# Interface mutations in a minibinder against a Vibrio DUF2513 protein

Target, a DUF2513 domain-containing protein from Vibrio: MRIDLDYMKALLVPFLESENAHITAQDWESAGITIKEQGKMNEKFLFHLTLLVENGLISNDALESYDLESVGVISYLSGEKAMAIRPLRLTQNGHDFATILENSEALQRLKSDFKNMTFDVIFDTGKTLMSAFAKKKLNDLGLI

Starting minibinder, 63 residues: GVPEVARAAAERLNLNARLVAVVGNRFWYRARHKDTGKIYLLYVKQEGDRYTVKLYDAIDFKN

Computed backbone of the complex, before any changes:
Amino acid sequence: MRIDLDYMKALLVPFLESENAHITAQDWESAGITIKEQGKMNEKFLFHLTLLVENGLISNDALESYDLESVGVISYLSGEKAMAIRPLRLTQNGHDFATILENSEALQRLKSDFKNMTFDVIFDTGKTLMSAFAKKKLNDLGLI
Amino acid sequence: GVPEVARAAAERLNLNARLVAVVGNRFWYRARHKDTGKIYLLYVKQEGDRYTVKLYDAIDFKN
């Protein structure tokens, strides 16, 4: 499975739009994210949630992101999975990445030119694009 | 111990609970409410003589 940046945006934007310090997996379901599918965890959700945790973009309310359990994914001894509704937050890197994906021009450039790159390259490129857009805007306003 | 703490919590909350996951000192029980049948996850963490007990709503992939 490849990184789907539109799907990652859909996972991250609810954090930015919430008036609360935390969201839950129920907020994802309310936003149209499929977590449960035919008696198991949706594979696209699991893949992208794993990327968010692995890259330190989200944590629980105790600032923990040690593995998927920290965000509520429980692997039973049977091999089955469940999702505990734990409070979730963006880390600083999570906020930075979410802001990049919320910018339509940045998102389109990442999707068209960098879609097959690693997460680190996508994130670093996104930060560079945002800096370039900010510089252009300041120049257009006559401030530089 | 953790089994006794979990049993006491389940009784107070009117739940039937069974152990489903153990990760180090963290214990997860699948818990069904005796009256409503609603599924929860009961969490018990042991740190020496202290226990943290939490009840979570769940997205459960069985009934």

The site centres on the target strands spanning I74 to I85. They are flanked by an acidic patch (target E64, D67 and E69) and by a loop region (target I35 to M41). In the starting design, binder V20, D57 and I59 form backbone hydrogen bonds with target L77, I85 and M83, respectively. Binder R26 and W28 meet target E69, while binder F61 lies against the loop region.

All structures and binding outcomes described here come from computation rather than experiment. Each variant is made from, and compared with, the baseline, meaning the best design so far.

## 1. R26->L and F61->M

The variant carrying R26->L and F61->M scores far below the baseline. Binder R26 originally forms a salt bridge with target E69, and F61 nestles among target residues including I35, M41 and A82. The variant cannot be placed reliably, so its contacts are unknown. Loss of the charge, the ring or both may be responsible.

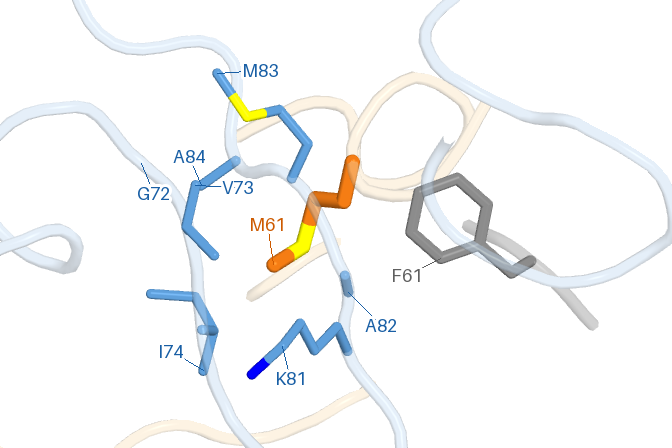
F61->M, with the variant overlaid on the baseline pose, showing the old side chain in gray, the new one in orange and target residues, including I74 and K81 to A84, in blue. Throughout, dashed lines are the polar contacts of just the one model drawn; a bond that most other predictions lack is treated as absent in the text.

## 2. R26->G and D57->G

Together, R26->G and D57->G are predicted to impair binding. Binder G26 gives up the salt bridge to target E69 and the packing against target Y66. Binder G57 keeps the backbone hydrogen bond to target I85 but no longer packs against it. The lost contacts, or the flexibility of glycine, could explain the decline.

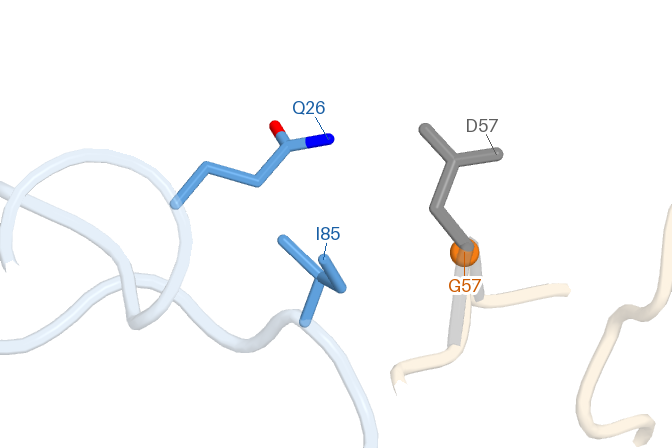
D57->G beside target Q26 and I85.

## 3. V20->A and R26->K

With V20->A and R26->K, the prediction is essentially unchanged, and neither mutation is kept. Like valine, binder A20 contacts target Y76 and pairs with the backbone of target L77. Binder K26 retains the salt bridge to target E69, though not the packing that arginine provides. New contacts elsewhere, including a salt bridge from binder K45 to target E64, may compensate.

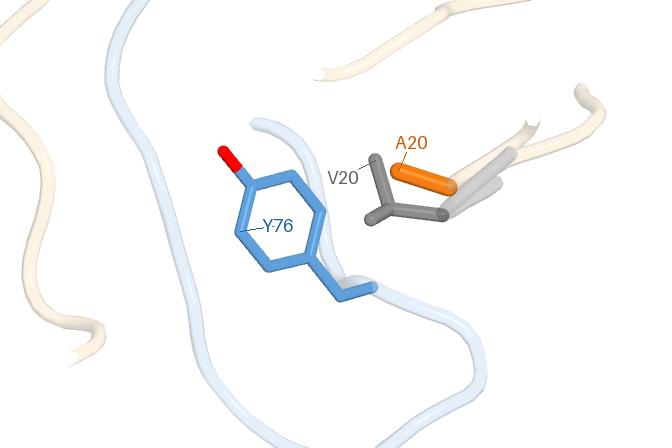
V20->A next to target Y76.

## 4. Y56->A and A58->G

Combining Y56->A with A58->G is predicted to destabilize the complex severely. In the baseline, binder Y56 rests on target A84 and R86, whereas A58 only grazes target M83 and I85. No dependable binding mode emerges for the variant. Removing the ring is a plausible cause, although glycine may also weaken the binder's fifth strand.

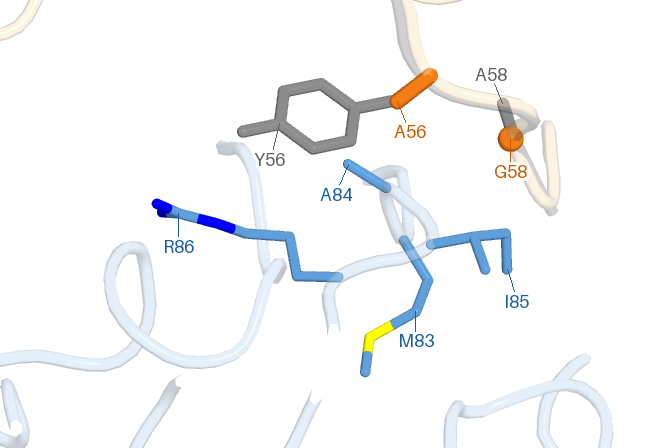
Y56->A and A58->G with target M83, A84, I85 and R86.

## 5. L41->I and Y56->F

The pair L41->I and Y56->F comes out behind in the prediction. Binder I41 still reaches target A84 but loses target Y76. Binder F56 preserves the packing against target A84 and R86, while binder K54 now sits near the like-charged R86. Either the altered branching at 41 or the missing hydroxyl at 56 could matter.

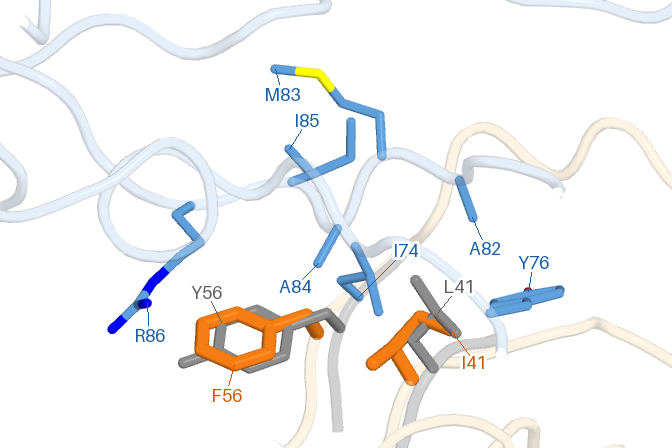
L41->I and Y56->F near target Y76, A84 and R86.

## 6. W28->D and Y43->R

Introducing W28->D and Y43->R puts the design far behind in the prediction. Binder W28 normally donates a hydrogen bond to target E69 and covers target I74 and A84, while Y43 is marginal. The variant's position is uncertain, but aspartate would replace a broad nonpolar surface with a negative charge near target E69, a likely mismatch.

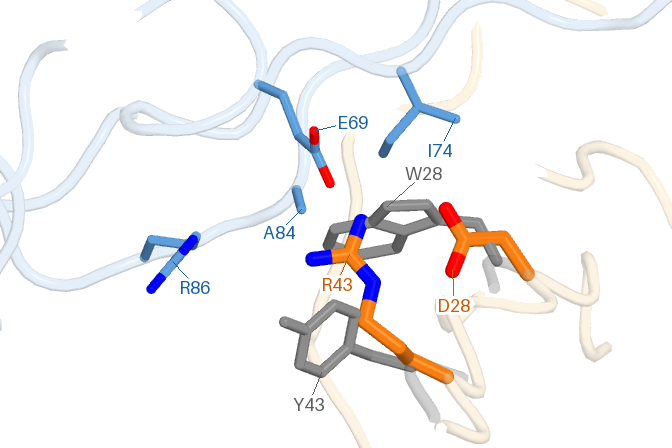
W28->D and Y43->R with target E69, I74, A84 and R86.

## 7. R26->A and F61->N

The R26->A and F61->N variant scores below the baseline. Binder A26 only brushes target E69, and N61 holds none of phenylalanine's contacts with the target loop. Binder K62 also loses its salt bridge to target E80. Both flanks of the interface lose contacts, so the cost cannot be assigned to one mutation.

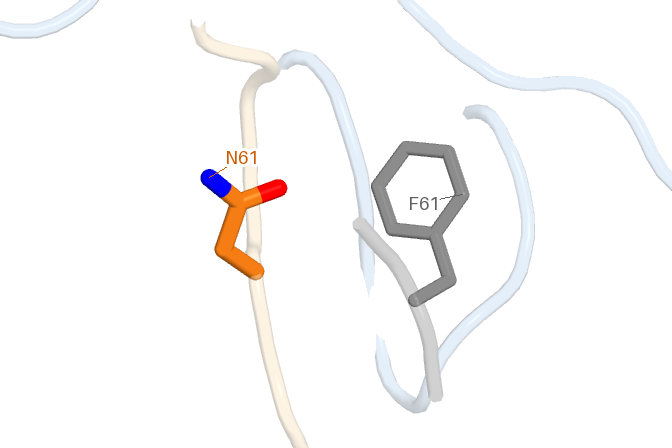
F61->N, with the old binder overlaid on the new pose and no target residue near enough to draw.

## 8. W28->M and K62->H

W28->M with K62->H is predicted to impair binding greatly. Methionine cannot reproduce the indole hydrogen bond to target E69, and histidine, being mostly neutral, is a poor substitute in the salt bridge to target E80. These explanations rest on the baseline contacts, because the variant yields no trustworthy complex.

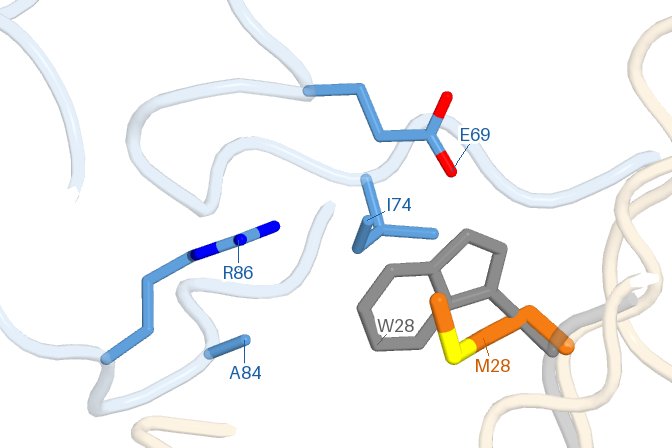
W28->M amid target E69, I74, A84 and R86.

## 9. R30->P and F61->D

After R30->P and F61->D, the design scores far below the baseline. Binder P30 packs against target Y76, which arginine hardly reaches, but proline may disturb the second strand. Binder D61 abandons target I35, M41 and A82 and hydrogen-bonds to the backbone of target Q38 and G39. These polar contacts may be poor compensation for the lost hydrophobic packing.

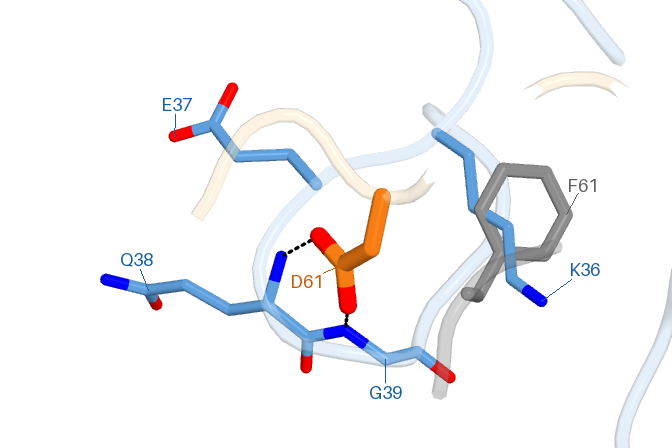
F61->D beside target K36 to G39, with the old binder overlaid on the new pose.

## 10. V20->Y and Y56->Q

V20->Y and Y56->Q are jointly predicted to destabilize the complex by a wide margin. The new contacts cannot be modelled with confidence. Tyrosine may be too bulky where binder V20 meets target Y76, and glutamine lacks the flat face that binder Y56 presents to target A84 and R86.

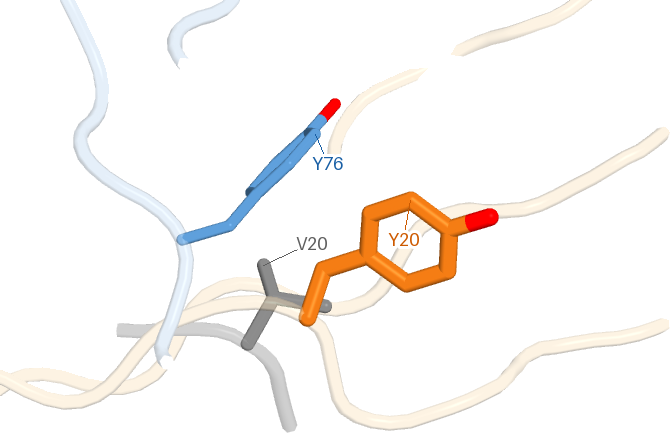
V20->Y beside target Y76.

## 11. A21->D and F61->R

The combination of A21->D and F61->R comes out far behind in the prediction, with no reliable placement on the target. Binder A21 lies lightly along target I74 to L77, where a carboxylate might be poorly solvated. Arginine at 61 would bring positive charge close to target K36, K40 and K81.

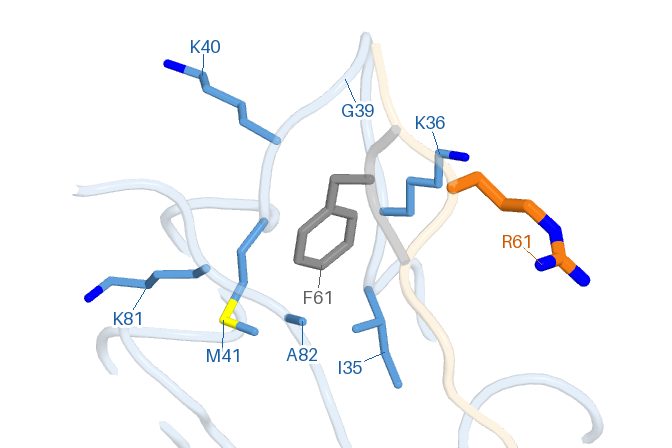
F61->R among target I35, K36, K40, M41 and K81, with the variant overlaid on the baseline pose.

## 12. R18->E and E47->D

R18->E plus E47->D scores about level with the baseline and is not carried forward. Neither binder position makes a consistent target contact before or after mutation, which probably explains why even a charge reversal is tolerated.

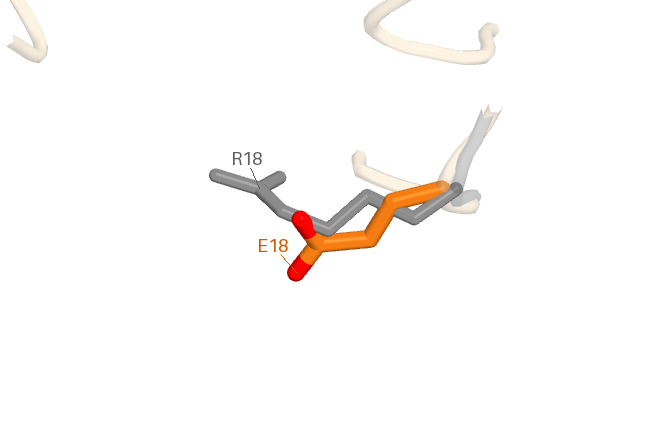
R18->E, with no target residue close enough to show.

## 13. V20->L and Y56->M

The mutations V20->L and Y56->M are predicted to impair binding sharply. Binder L20 still touches target Y76, but the backbone hydrogen bond to target L77 disappears. Binder M56 merely skims target A84 to R86, and K62 loses target E80. Hydrophobicity alone appears insufficient, and side-chain shape probably matters at one or both positions.

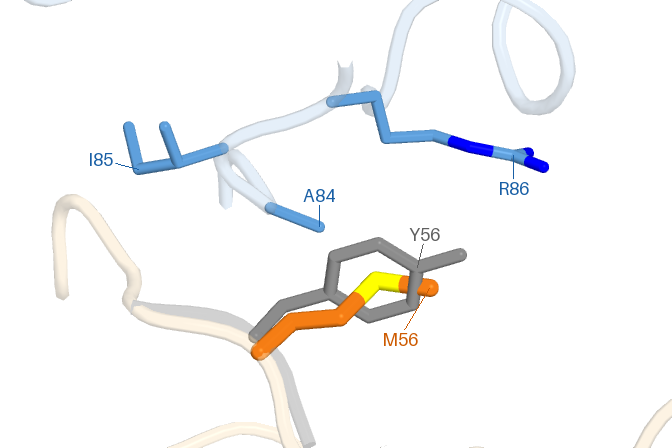
Y56->M with target A84, I85 and R86.

## 14. V23->K and R30->H

The pair V23->K and R30->H comes out ahead in the prediction and becomes the baseline. Where binder V23 leans on target E69, K23 forms a salt bridge with target D67. Binder H30, like arginine, scarcely contacts target Y76. Elsewhere, binder K45 pairs with target E64, and binder R26 hydrogen-bonds to target Y66. Better charge matching with the acidic patch is a reasonable explanation, although neither mutation is tested alone.

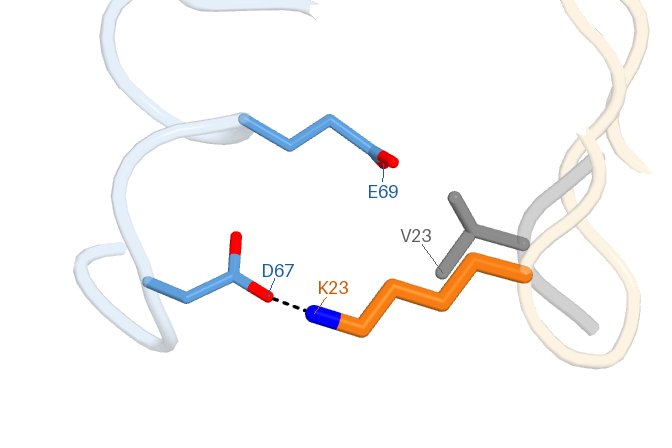
V23->K near target D67 and E69.

## 15. L41->V and D57->L

Adding L41->V and D57->L gives a variant that scores below the new baseline. Binder L57 preserves both the backbone bond and the packing with target I85. Binder V41 keeps target A84 but loses Y76, as isoleucine does in variant 5, suggesting that beta-branched residues fit less well here. Binder R26 also trades its contacts with target Y66 for a salt bridge to target D67.

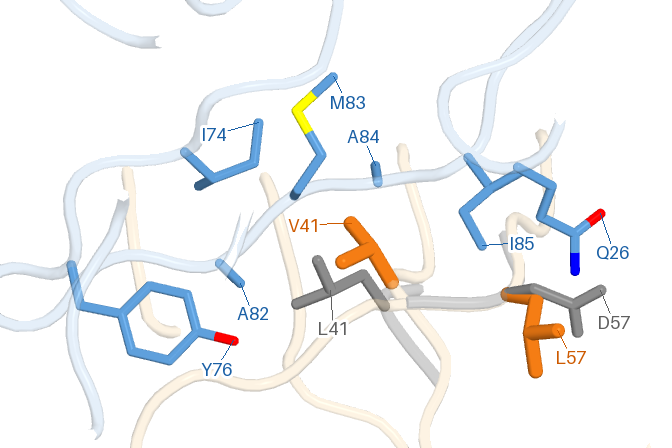
L41->V and D57->L with target residues including Y76, A84 and I85.

## 16. A58->Y and D60->L

A58->Y and D60->L together are predicted to improve binding, and both enter the baseline. Binder Y58 makes only glancing contacts, as alanine does. Binder L60 keeps the backbone hydrogen bond to target K36 and adds packing against target Y76. Binder A21 and H30 also engage that tyrosine, although L41 loses it. Fuller coverage of its ring may underlie the gain.

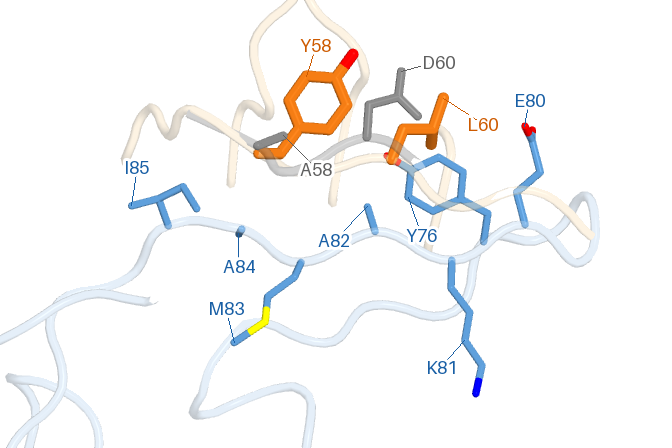
A58->Y and D60->L alongside target Y76 and E80 to I85.

## 17. A21->S and Y58->P

A21->S with Y58->P is predicted to stabilize the complex, and this variant becomes the baseline. Both new residues touch the target only lightly, and binder positions 21 and 60 stop packing against target Y76. Meanwhile, binder L41 regains that tyrosine and binder I59 regains target I35. The contacts do not clearly explain the gain, though proline might favor a suitable backbone conformation.

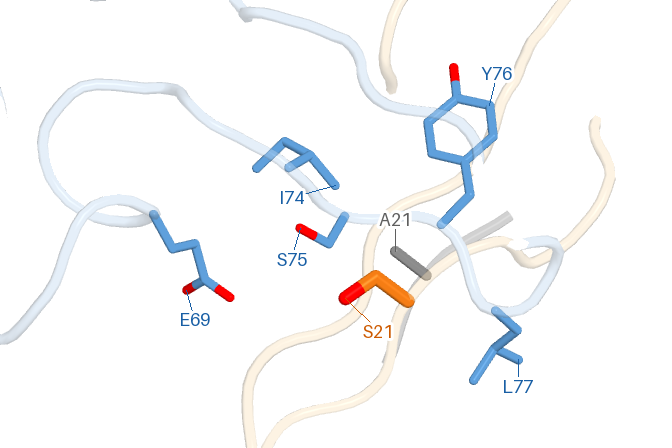
A21->S near target E69 and I74 to L77.

## 18. R18->E and Y56->S

With R18->E and Y56->S, the design falls far behind in the prediction. Binder Y56 packs against target A84 and R86 and, in this baseline, hydrogen-bonds to the latter. In the variant the binder shifts, leaving S56 in faint contact with target D113 and F114. Binder R18 is peripheral and R18->E is tolerated in variant 12, so losing the tyrosine is the likelier cause.

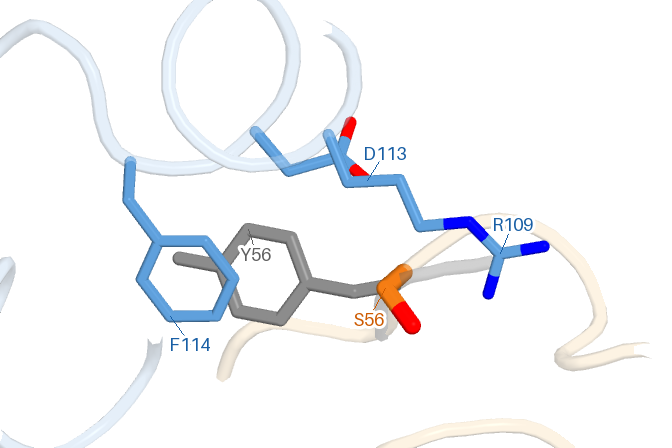
Y56->S with target R109, D113 and F114, the old binder being overlaid on the new pose.

## 19. V20->I and I59->W

The V20->I and I59->W variant scores below the baseline and is not kept. Binder I20 reproduces valine's contacts. Binder W59 retains target I35, M83 and I85 and additionally reaches target E29. These contacts offer no obvious reason for the decline, although binder L41 again loses target Y76.

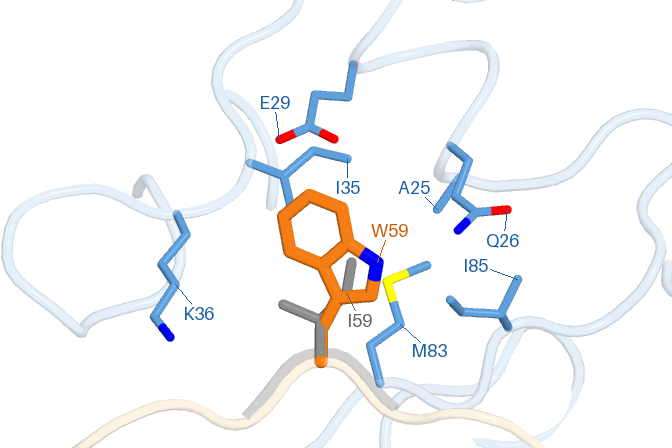
I59->W among target residues including E29, I35, M83 and I85.

## Final design and preferences of the site

The best design overall is variant 17: GVPEVARAAAERLNLNARLVSVKGNRFWYHARHKDTGKIYLLYVKQEGDRYTVKLYDPILFKN

It differs from the start by A21->S, V23->K, R30->H, A58->P and D60->L. It scores far above the starting design, and its interface is predicted with confidence.

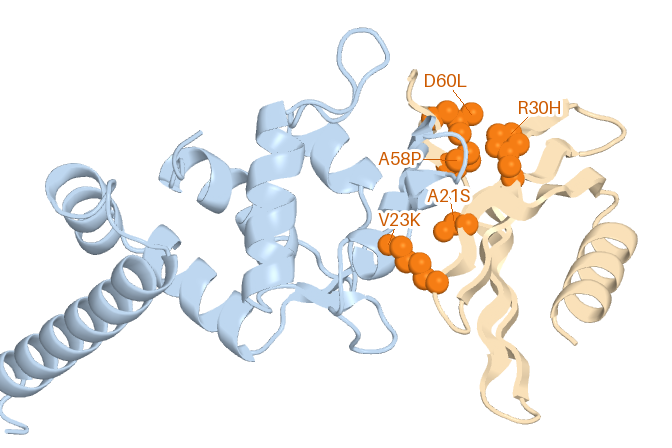
The whole final complex, with the target in pale blue, the binder in pale orange and side chains that differ from the start as orange spheres.

The predictions favor a binder that hydrogen-bonds to the target backbone through positions 20, 57 and 59 and supports this pairing with aromatic side chains. Binder W28 spans target E69, I74 and A84, binder Y56 covers target A84 and R86, and binder F61 sits between the target's loop and strand. Every variant replacing one of these rings falls behind, although each also carries a second mutation.

Toward the acidic patch, the predictions favor positive charge: binder K23, R26 and K45 pair with target D67, E69 and E64, respectively, and lysine appears acceptable at 26. Around target Y76, they favor a compact binder residue at 20 (valine or alanine) and leucine at 41, with H30 adding a hydrogen bond. Binder S21, P58 and L60 belong to favorable pairs, but their individual contributions are unresolved.

On the same paired evidence, the binder changes to avoid are replacing the three aromatics, neutralizing position 26, placing a beta-branched residue at 41, enlarging position 20 or 59, and putting proline at 30.